Side-chain changes in a nanobody designed against a MIP18 family-like domain-containing protein

Target, a MIP18 family-like domain-containing protein: MVTVDEVTRELEKVVDPEIGLPITEMHLVDEIDIKEDGILFIRYHLTAPFCPPIFAEDIGMNIRQLTSKLDGVKKVTVILHGHALANEINQRVNPDYTPPPSP

Starting nanobody: DVQLQASGGGSVQAGGSLRLSCVASQNIFDLTFIGWYRQVPGSQRERVALILSHGIDYAGSVEGRFTISRDNAKNSIYLQMNNLKPEDSAVYYCRAYYNRNYWGQGTQVTVSS

Predicted complex (target, then binder):
């Protein structure tokens, strides 16, 4: 069964291209939720709501790709919060994403 | 360690073209991102073009005029700069991330009107 430490070690390889630091060092990972059937949910934010969308998407795709390779992981959902285009980015990063209702 | 060697700068009249090269000391497939920044004296370095794992980013001021490309066999990236303007004059730096940020030495681009 995959552990939080194993997931975190992979997330340390994900770097914010604008700042040049691992997202874990920048405290951008808000939640790691590991289900018993190998389903993983990861939530993250960026330093500002207007960070270039392509950087936000690249980070989310890197999170999903790296954590999907861990033994025991069957599916990874990666959710960006707080970005102006979060719903669009989440749809691109996650094939089965359903946007939350508008506030 | 990653070593980056930038070259190809020079002087050109406005409307002209230049091609910058950056050679990396290792396989750039292992790099998280690699690309070009520029700096005018007295200003901060600004991003020009960046190859990411999942896309390519251009600064708005150069989009449509500059093209970044990659040749993995030569461990190199290039910046084709067309329709150059005096405001493109700067020292151009290549940057890569592997396990930390690496910067090449700059190459001067000077565009005269």
């Amino acid at each position: 069964m995959v552990t939080v430490d194993e997931v975190t070690r992979e997330l340390e390889k994900v770097v914010d291209p604008e700042i040049g630091l691992p997202i874990t060092e920048m405290h951008l990972v808000d939640e790691i939720d590991i289900k018993e059937d190998g389903i993983l949910f990861i939530r993250y934010h960026l330093t500002a709501p207007f960070c270039p969308p392509i950087f936000a998407e690249d980070i989310g795709m890197n999170i999903r790709q790296l954590t999907s390779k861990l033994d025991g992981v069957k599916k990874v959902t990666v959710i960006l919060h707080g970005h102006a285009l979060a719903n669009e980015i989440n749809q691109r990063v996650n094939p089965d994403y359903t946007p939350p209702p508008s506030p | 360690d990653v070593q980056l060697q930038a070259s190809g700068g020079g002087s050109v009249q406005a409307g002209g073209s230049l091609r910058l090269s950056c050679v990396a000391s290792q396989n750039i497939f292992d790099l998280t991102f690699i690309g070009w920044y520029r700096q005018v004296p007295g200003s901060q370095r600004e991003r020009v073009a960046l190859i990411l794992s999942h896309g390519i980013d251009y600064a708005g001021s150069v989009e449509g005029r500059f093209t970044i490309s990659r040749d993995n066999a030569k461990n190199s990236i290039y910046l084709q700069m067309n329709n150059l303007k005096p405001e493109d004059s700067a020292v151009y730096y290549c940057r890569a991330y592997y396990n930390r940020n690496y910067w090449g030495q700059g190459t001067q681009v000077t565009v005269s009107s």

The site combined a loop region of the target (Val15 and Pro17 to Gly20) with Pro52 and a helical face bearing Ile54, Phe55, Asp58, Met61, Asn62 and Gln65. The starting nanobody met the helix mainly through CDR2, and the loop mainly through CDR1 and CDR3. Both chains are numbered sequentially, without an antibody numbering scheme. All structures and outcomes were computed by comparing predicted interfaces, and none was measured. Each round changed the nanobody and was judged against the baseline, the best design up to that point.

Round 1. Ile56→Trp, in CDR2, sharply reduced predicted binding. The isoleucine had only grazed the target's Ile54, and with tryptophan the model could not place the nanobody reliably. The bulky indole may have been hard to accommodate beside the helix, although so marginal a contact explained little.

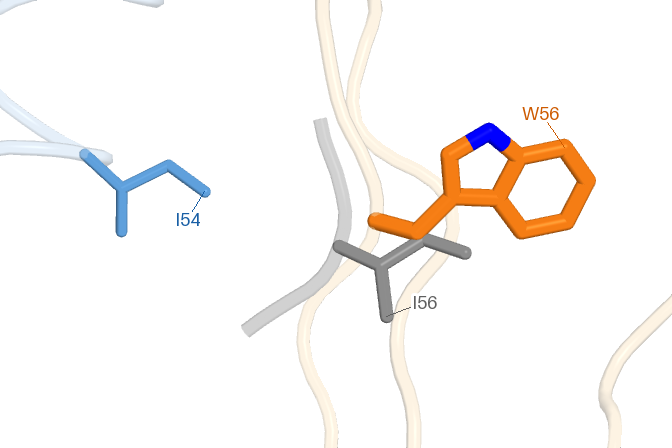
Ile56→Trp beside the target's Ile54, with the old side chain in gray, the new one in orange and target residues in blue. The close-ups each come from a single predicted structure, whose polar contacts are dashed; only those that persist from model to model count as bonds in the text.

Round 2. Leu50→Tyr/Leu52→Arg, both in CDR2, came out far behind in the prediction. Leu50 had rested against the target's Phe55, while Leu52 had nestled among Pro17, Ile54, Phe55 and Asp58. No dependable binding mode remained. Larger, more polar side chains plausibly suited this mostly hydrophobic patch poorly, even with an acidic residue nearby, but their effects could not be separated.

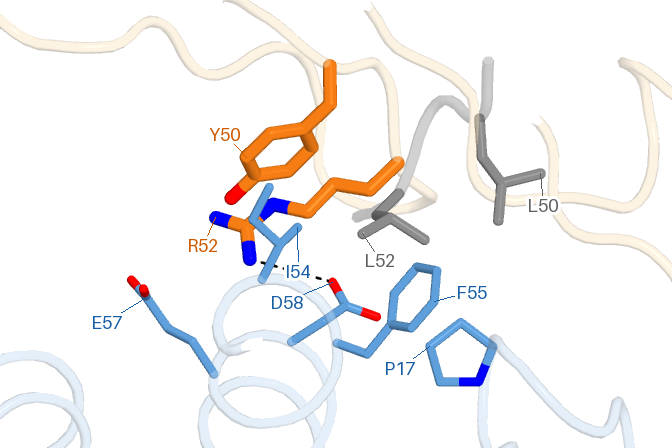
Leu50→Tyr/Leu52→Arg near the target's Pro17, Ile54, Phe55 and Asp58.

Round 3. With Ser53→Arg/Arg95→Phe, in CDR2 and CDR3 respectively, predicted affinity fell steeply. The backbone of Ser53 had hydrogen-bonded to the target's Asp58, and Arg95 to the backbone of its Pro17. The variant's placement was uncertain. Phenylalanine has no side-chain donor to replace that of arginine, though the long new residue at 53 may also have interfered.

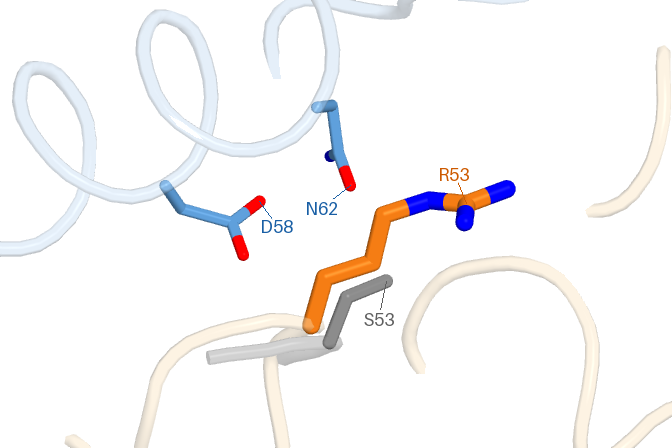
Ser53→Arg laid onto the earlier design's pose, with the target's Asp58 and Asn62.

Round 4. Asn101→Gly, in CDR3, made the nanobody much less likely to bind, by the model. Asparagine had formed a hydrogen bond with the backbone of the target's Gly20, and the variant found no convincing position. Removing the side chain presumably left nothing to meet the target loop here, and glycine may also have loosened CDR3.

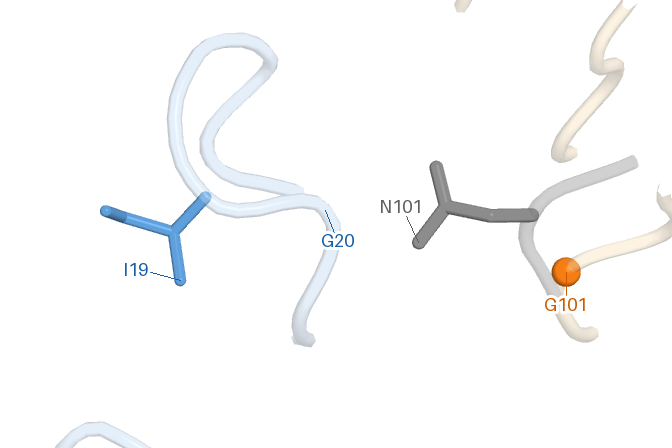
Asn101→Gly opposite the target's Ile19 and Gly20.

Round 5. Predicted binding was greatly reduced by Thr32→Asp in CDR1. Threonine had lightly brushed the target's Val15, whereas the aspartate variant gave no trustworthy complex. A carboxylate is costly to shield from water next to a hydrophobic side chain, which may have contributed, but the faint original contact did not account for so large a loss.

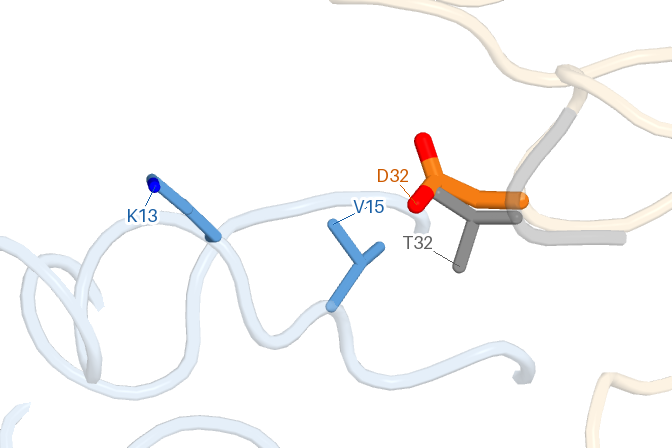
Thr32→Asp near the target's Lys13 and Val15.

Round 6. Arg95→Tyr, in CDR3, left the design far behind in the prediction. The hydrogen bond from Arg95 to the target's Pro17 backbone gave way to an unresolved binding mode. Unlike round 3, this change isolated position 95. It suggested that a rigid aromatic ring, even one bearing a hydroxyl, could not substitute for a flexible, positively charged side chain beside this acidic loop.

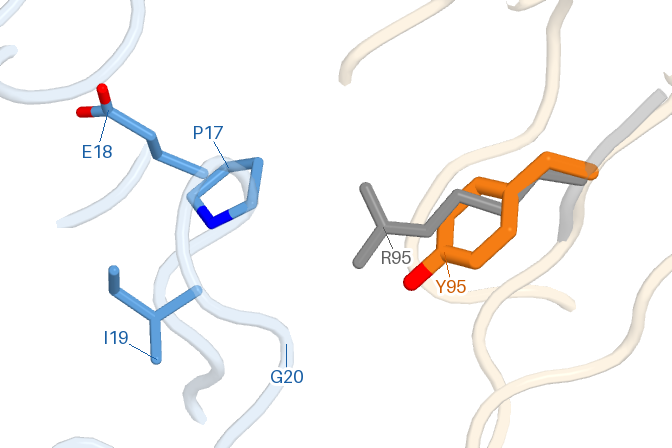
Arg95→Tyr laid onto the earlier design's pose, facing the target's Pro17 to Gly20.

Round 7. Leu52→Trp, in CDR2, caused a large fall in predicted affinity. Leucine had bridged Pro17 in the target loop and Ile54, Phe55 and Asp58 in the helix, but the model could not settle the tryptophan variant on the target. Since tryptophan is also hydrophobic, size and shape were the likelier difficulty in this enclosed position.

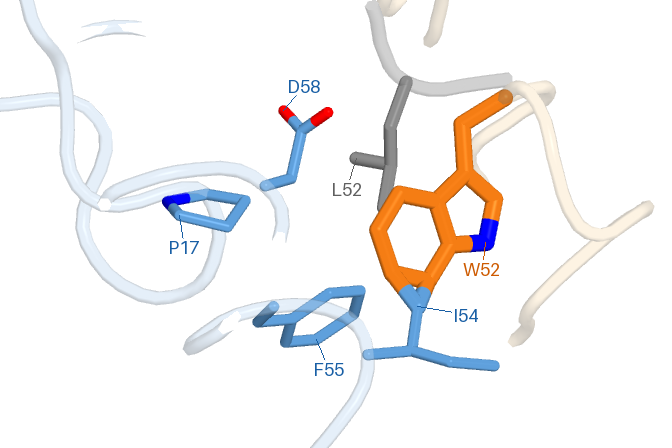
Leu52→Trp among the target's Pro17, Ile54, Phe55 and Asp58.

Round 8. After Leu50→Phe, in CDR2, the nanobody was far less likely to bind, by the model. Leucine had lain against the target's Phe55, and no credible aromatic pairing replaced that contact, as the whole arrangement became uncertain. Together with the tyrosine of round 2, this suggested little room for a ring at 50. The starting design was still the baseline.

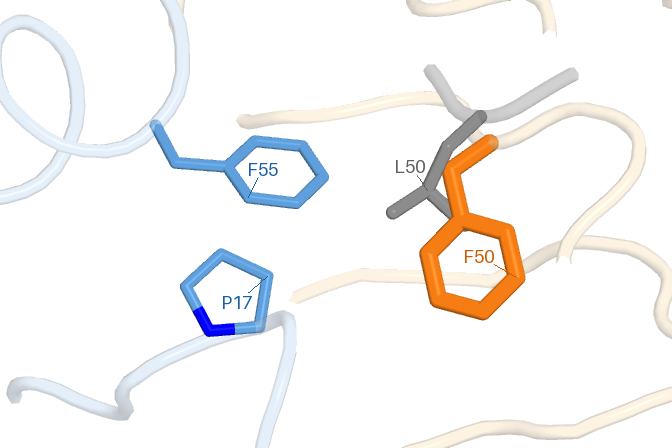
Leu50→Phe beside the target's Pro17 and Phe55.

Round 9. Ser53→Asn/Asp57→Tyr, both in CDR2, improved predicted binding and became the baseline. Asn53 kept the backbone hydrogen bond to the target's Asp58 and also reached Asn62, packing against it and hydrogen-bonding to it. Tyr57 retained the aspartate's contacts with Ile54 and Phe55 and extended to Pro52. An aromatic ring probably suited that hydrophobic surface better than a carboxylate, although neither change could be credited alone. Elsewhere, the nanobody's Thr32 settled against Val15, while its Arg95 lost the bond to Pro17.

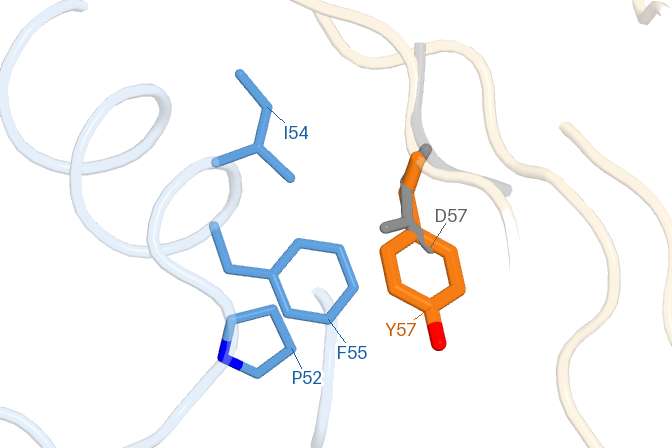
Asp57→Tyr against the target's Pro52, Ile54 and Phe55.

Round 10. Phe29→Leu, in CDR1, left predicted binding essentially unchanged. Neither side chain made lasting contact with the target, so exchanging one hydrophobic residue for another apparently mattered little to the interface. The baseline kept Phe29.

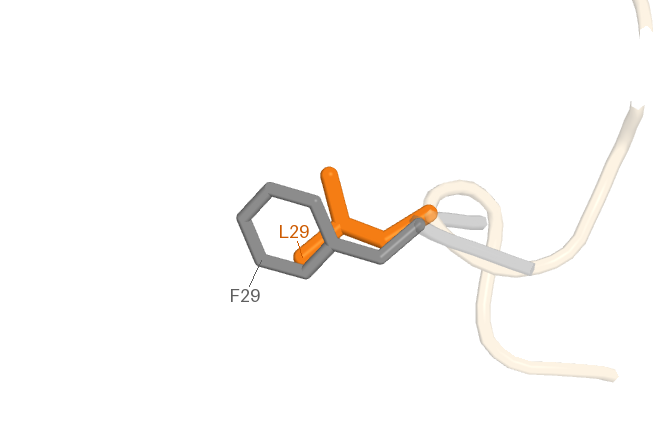
Phe29→Leu, with no target residue close enough to be drawn.

Round 11. Predicted affinity dropped heavily with Leu52→Tyr/His54→Met in CDR2. Leu52 had occupied its niche between the target's loop and helix. His54 had hydrogen-bonded to Asp58, Asn62 and Gln65 and also lain against Met61. The variant could not be positioned with confidence. Tyrosine may have crowded the niche, and methionine lacks the polar ring nitrogens of histidine, so either change could have been responsible.

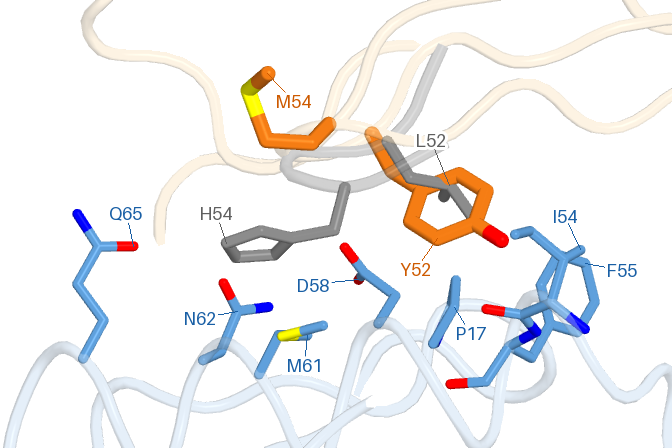
Leu52→Tyr/His54→Met laid onto the earlier design's pose, with the target's Pro17, Phe55, Asp58, Asn62 and Gln65.

Round 12. Leu52→Phe, in CDR2, came out far behind the baseline in the prediction. Leucine's fit against the target's Pro17, Ile54, Phe55 and Asp58 was again replaced by an ill-defined complex. Phenylalanine adds neither charge nor a hydroxyl, which strengthened the inference that this space favored a compact, branched side chain over any of the larger ones tried.

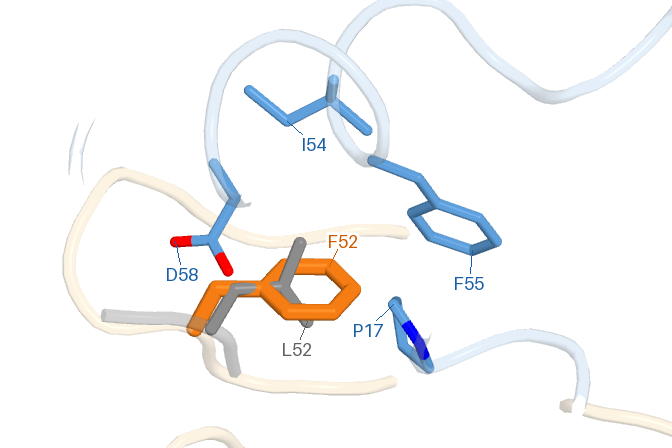
Leu52→Phe among the target's Pro17, Ile54, Phe55 and Asp58.

Round 13. Leu31→Met/Asn101→Leu, in CDR1 and CDR3, raised predicted affinity, and both changes were carried forward. Position 31 had no persistent target contact before or after. Leu101 exchanged asparagine's hydrogen bond to the target's Gly20 for packing against that residue, whose lack of a side chain leaves the backbone accessible. Read with round 4, this suggested that contact here mattered but need not be polar, although Leu101 was not tested alone. The nanobody's Phe33 gained contact with Val15, and its framework residues Tyr37 and Arg47 engaged Glu18. The Thr32 contact with Val15 and the Asn53 hydrogen bond to Asn62 were lost.

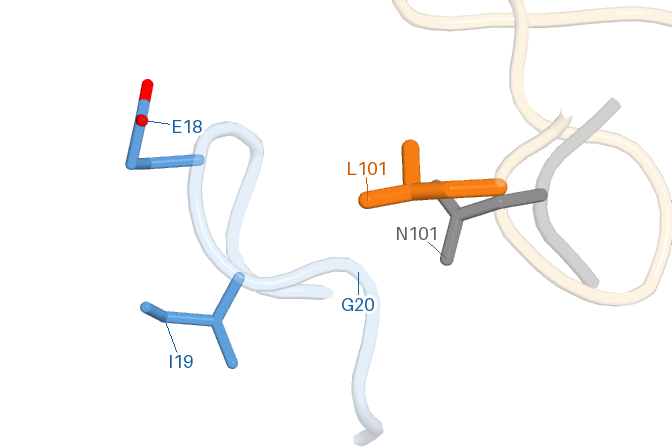
Asn101→Leu beside the target's Glu18, Ile19 and Gly20.

Round 14. Phe33→Tyr, in CDR1, made the nanobody more likely to bind, by the model, and gave a new baseline. The ring stayed against the target's Val15 and Pro17, while the residue now also touched Asp58 and hydrogen-bonded to Asp58 and Asn62. The added hydroxyl thus appeared to tie the loop-facing ring to the polar part of the helix without sacrificing hydrophobic contact. The nanobody's Asn53 also recovered its bond to Asn62, and Tyr37 packed against Glu18.

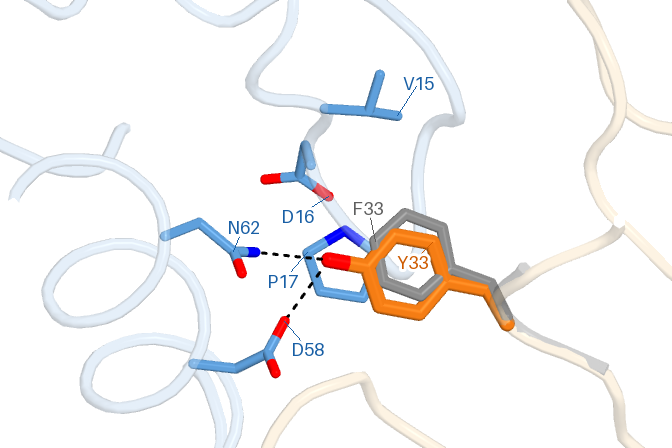
Phe33→Tyr with the target's Val15, Pro17, Asp58 and Asn62.

Round 15. His54→Asn/Gly55→Val, in CDR2, severely reduced predicted binding. His54 had lain against the target's Asp58 and Met61, bonding to Asn62 and, through its backbone, to Asp58. Gly55 had only skimmed Ile54. The model offered no reliable arrangement for the variant. Asparagine may have covered the helix less well, or valine may have strained a turn that needed glycine's flexibility.

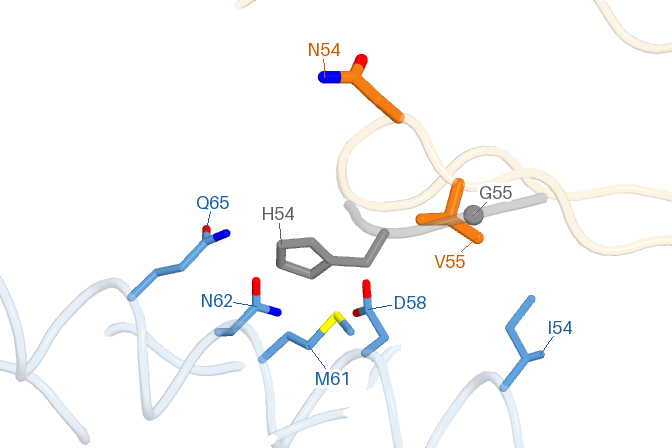
His54→Asn/Gly55→Val laid onto the earlier design's pose, near the target's Ile54, Asp58, Met61 and Asn62.

Round 16. Arg95→Val/Tyr97→His, in CDR3, produced a steep decline in predicted affinity. In the baseline, Arg95 again bonded to the target's Pro17 backbone and also formed a salt bridge with Glu18, whereas valine made no sustained contact. His97 preserved tyrosine's packing against Val15 and Gly20 and added a bond to the Gly20 backbone. The nanobody's His54 gained a bond to Gln65, but Tyr37 released Glu18 and Tyr33 lost its packing against Asp58. Given round 6, removal of arginine was the likelier cause, though it was not isolated here.

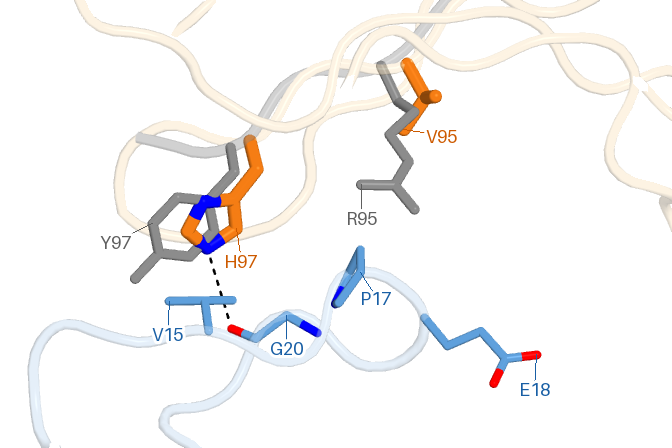
Arg95→Val/Tyr97→His facing the target's Val15, Pro17, Glu18 and Gly20.

Round 17. His54→Ser/Leu101→Tyr, in CDR2 and CDR3, fell far behind in the prediction. Ser54 bonded to the backbone of the target's Ile54 and touched Glu57 and Asp58, giving up histidine's contacts with Met61 and Asn62 and its backbone bond to Asp58. Tyr101 lay against Gly20, as leucine had. The nanobody's Tyr33 lost its hold on Asp58 and Tyr37 its packing against Glu18, while new bonds joined Tyr33 to the Val15 backbone and Asn53 to Gln65. The smaller serine may have let the helix contacts shift, but a cost from Tyr101 could not be excluded.

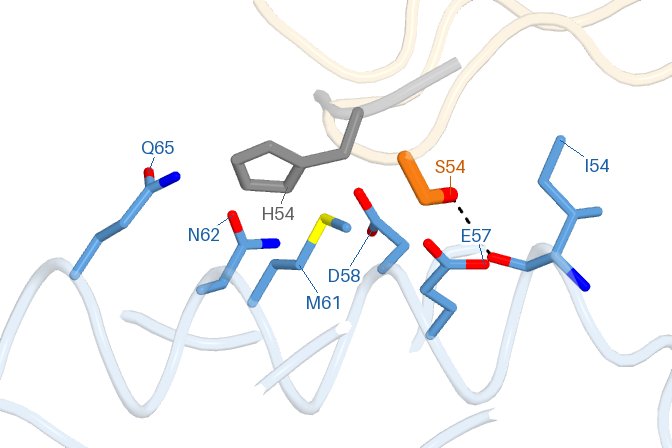
His54→Ser near the target's Ile54, Glu57, Asp58, Met61 and Asn62.

The best design overall was that of round 14, carrying Leu31→Met/Phe33→Tyr/Ser53→Asn/Asp57→Tyr/Asn101→Leu. Its interface was modelled with confidence, and its predicted binding was far better than that of the starting nanobody.

Final nanobody: DVQLQASGGGSVQAGGSLRLSCVASQNIFDMTYIGWYRQVPGSQRERVALILNHGIYYAGSVEGRFTISRDNAKNSIYLQMNNLKPEDSAVYYCRAYYNRLYWGQGTQVTVSS

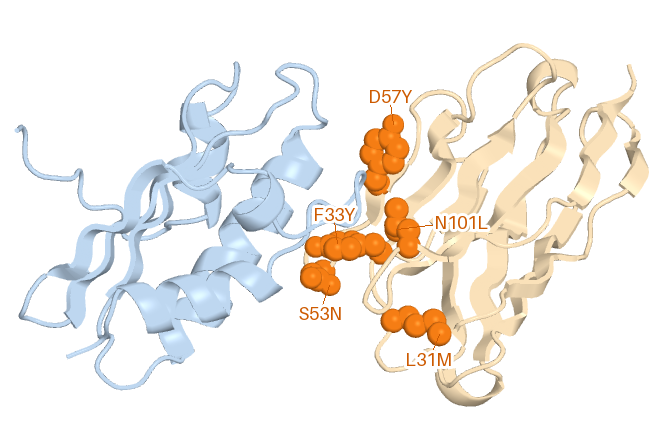
The whole final complex, with the target in pale blue, the nanobody in pale orange and the side chains that differ from the start as orange spheres.

At the target's hydrophobic patch of Pro52, Ile54 and Phe55, the predictions favored compact leucines at nanobody positions 50 and 52, with an aromatic residue at 57. Along the polar part of the helix, around Asp58 and Asn62, they favored side chains that could both pack and hydrogen-bond: Tyr33, Asn53 and His54. Tyr33 was the only gain traced to a single change, and the case for Asn53, His54 and Tyr57 rested on paired changes.

At the target loop, the predictions favored Arg95 facing Pro17 and Glu18, supported at Glu18 by framework Tyr37 and Arg47, with Tyr97 and Leu101 covering Val15 and Gly20. They disfavored aromatic rings at 50 and 52, tryptophan at 56, aspartate at 32, glycine at 101, and every design that gave up Arg95 or His54.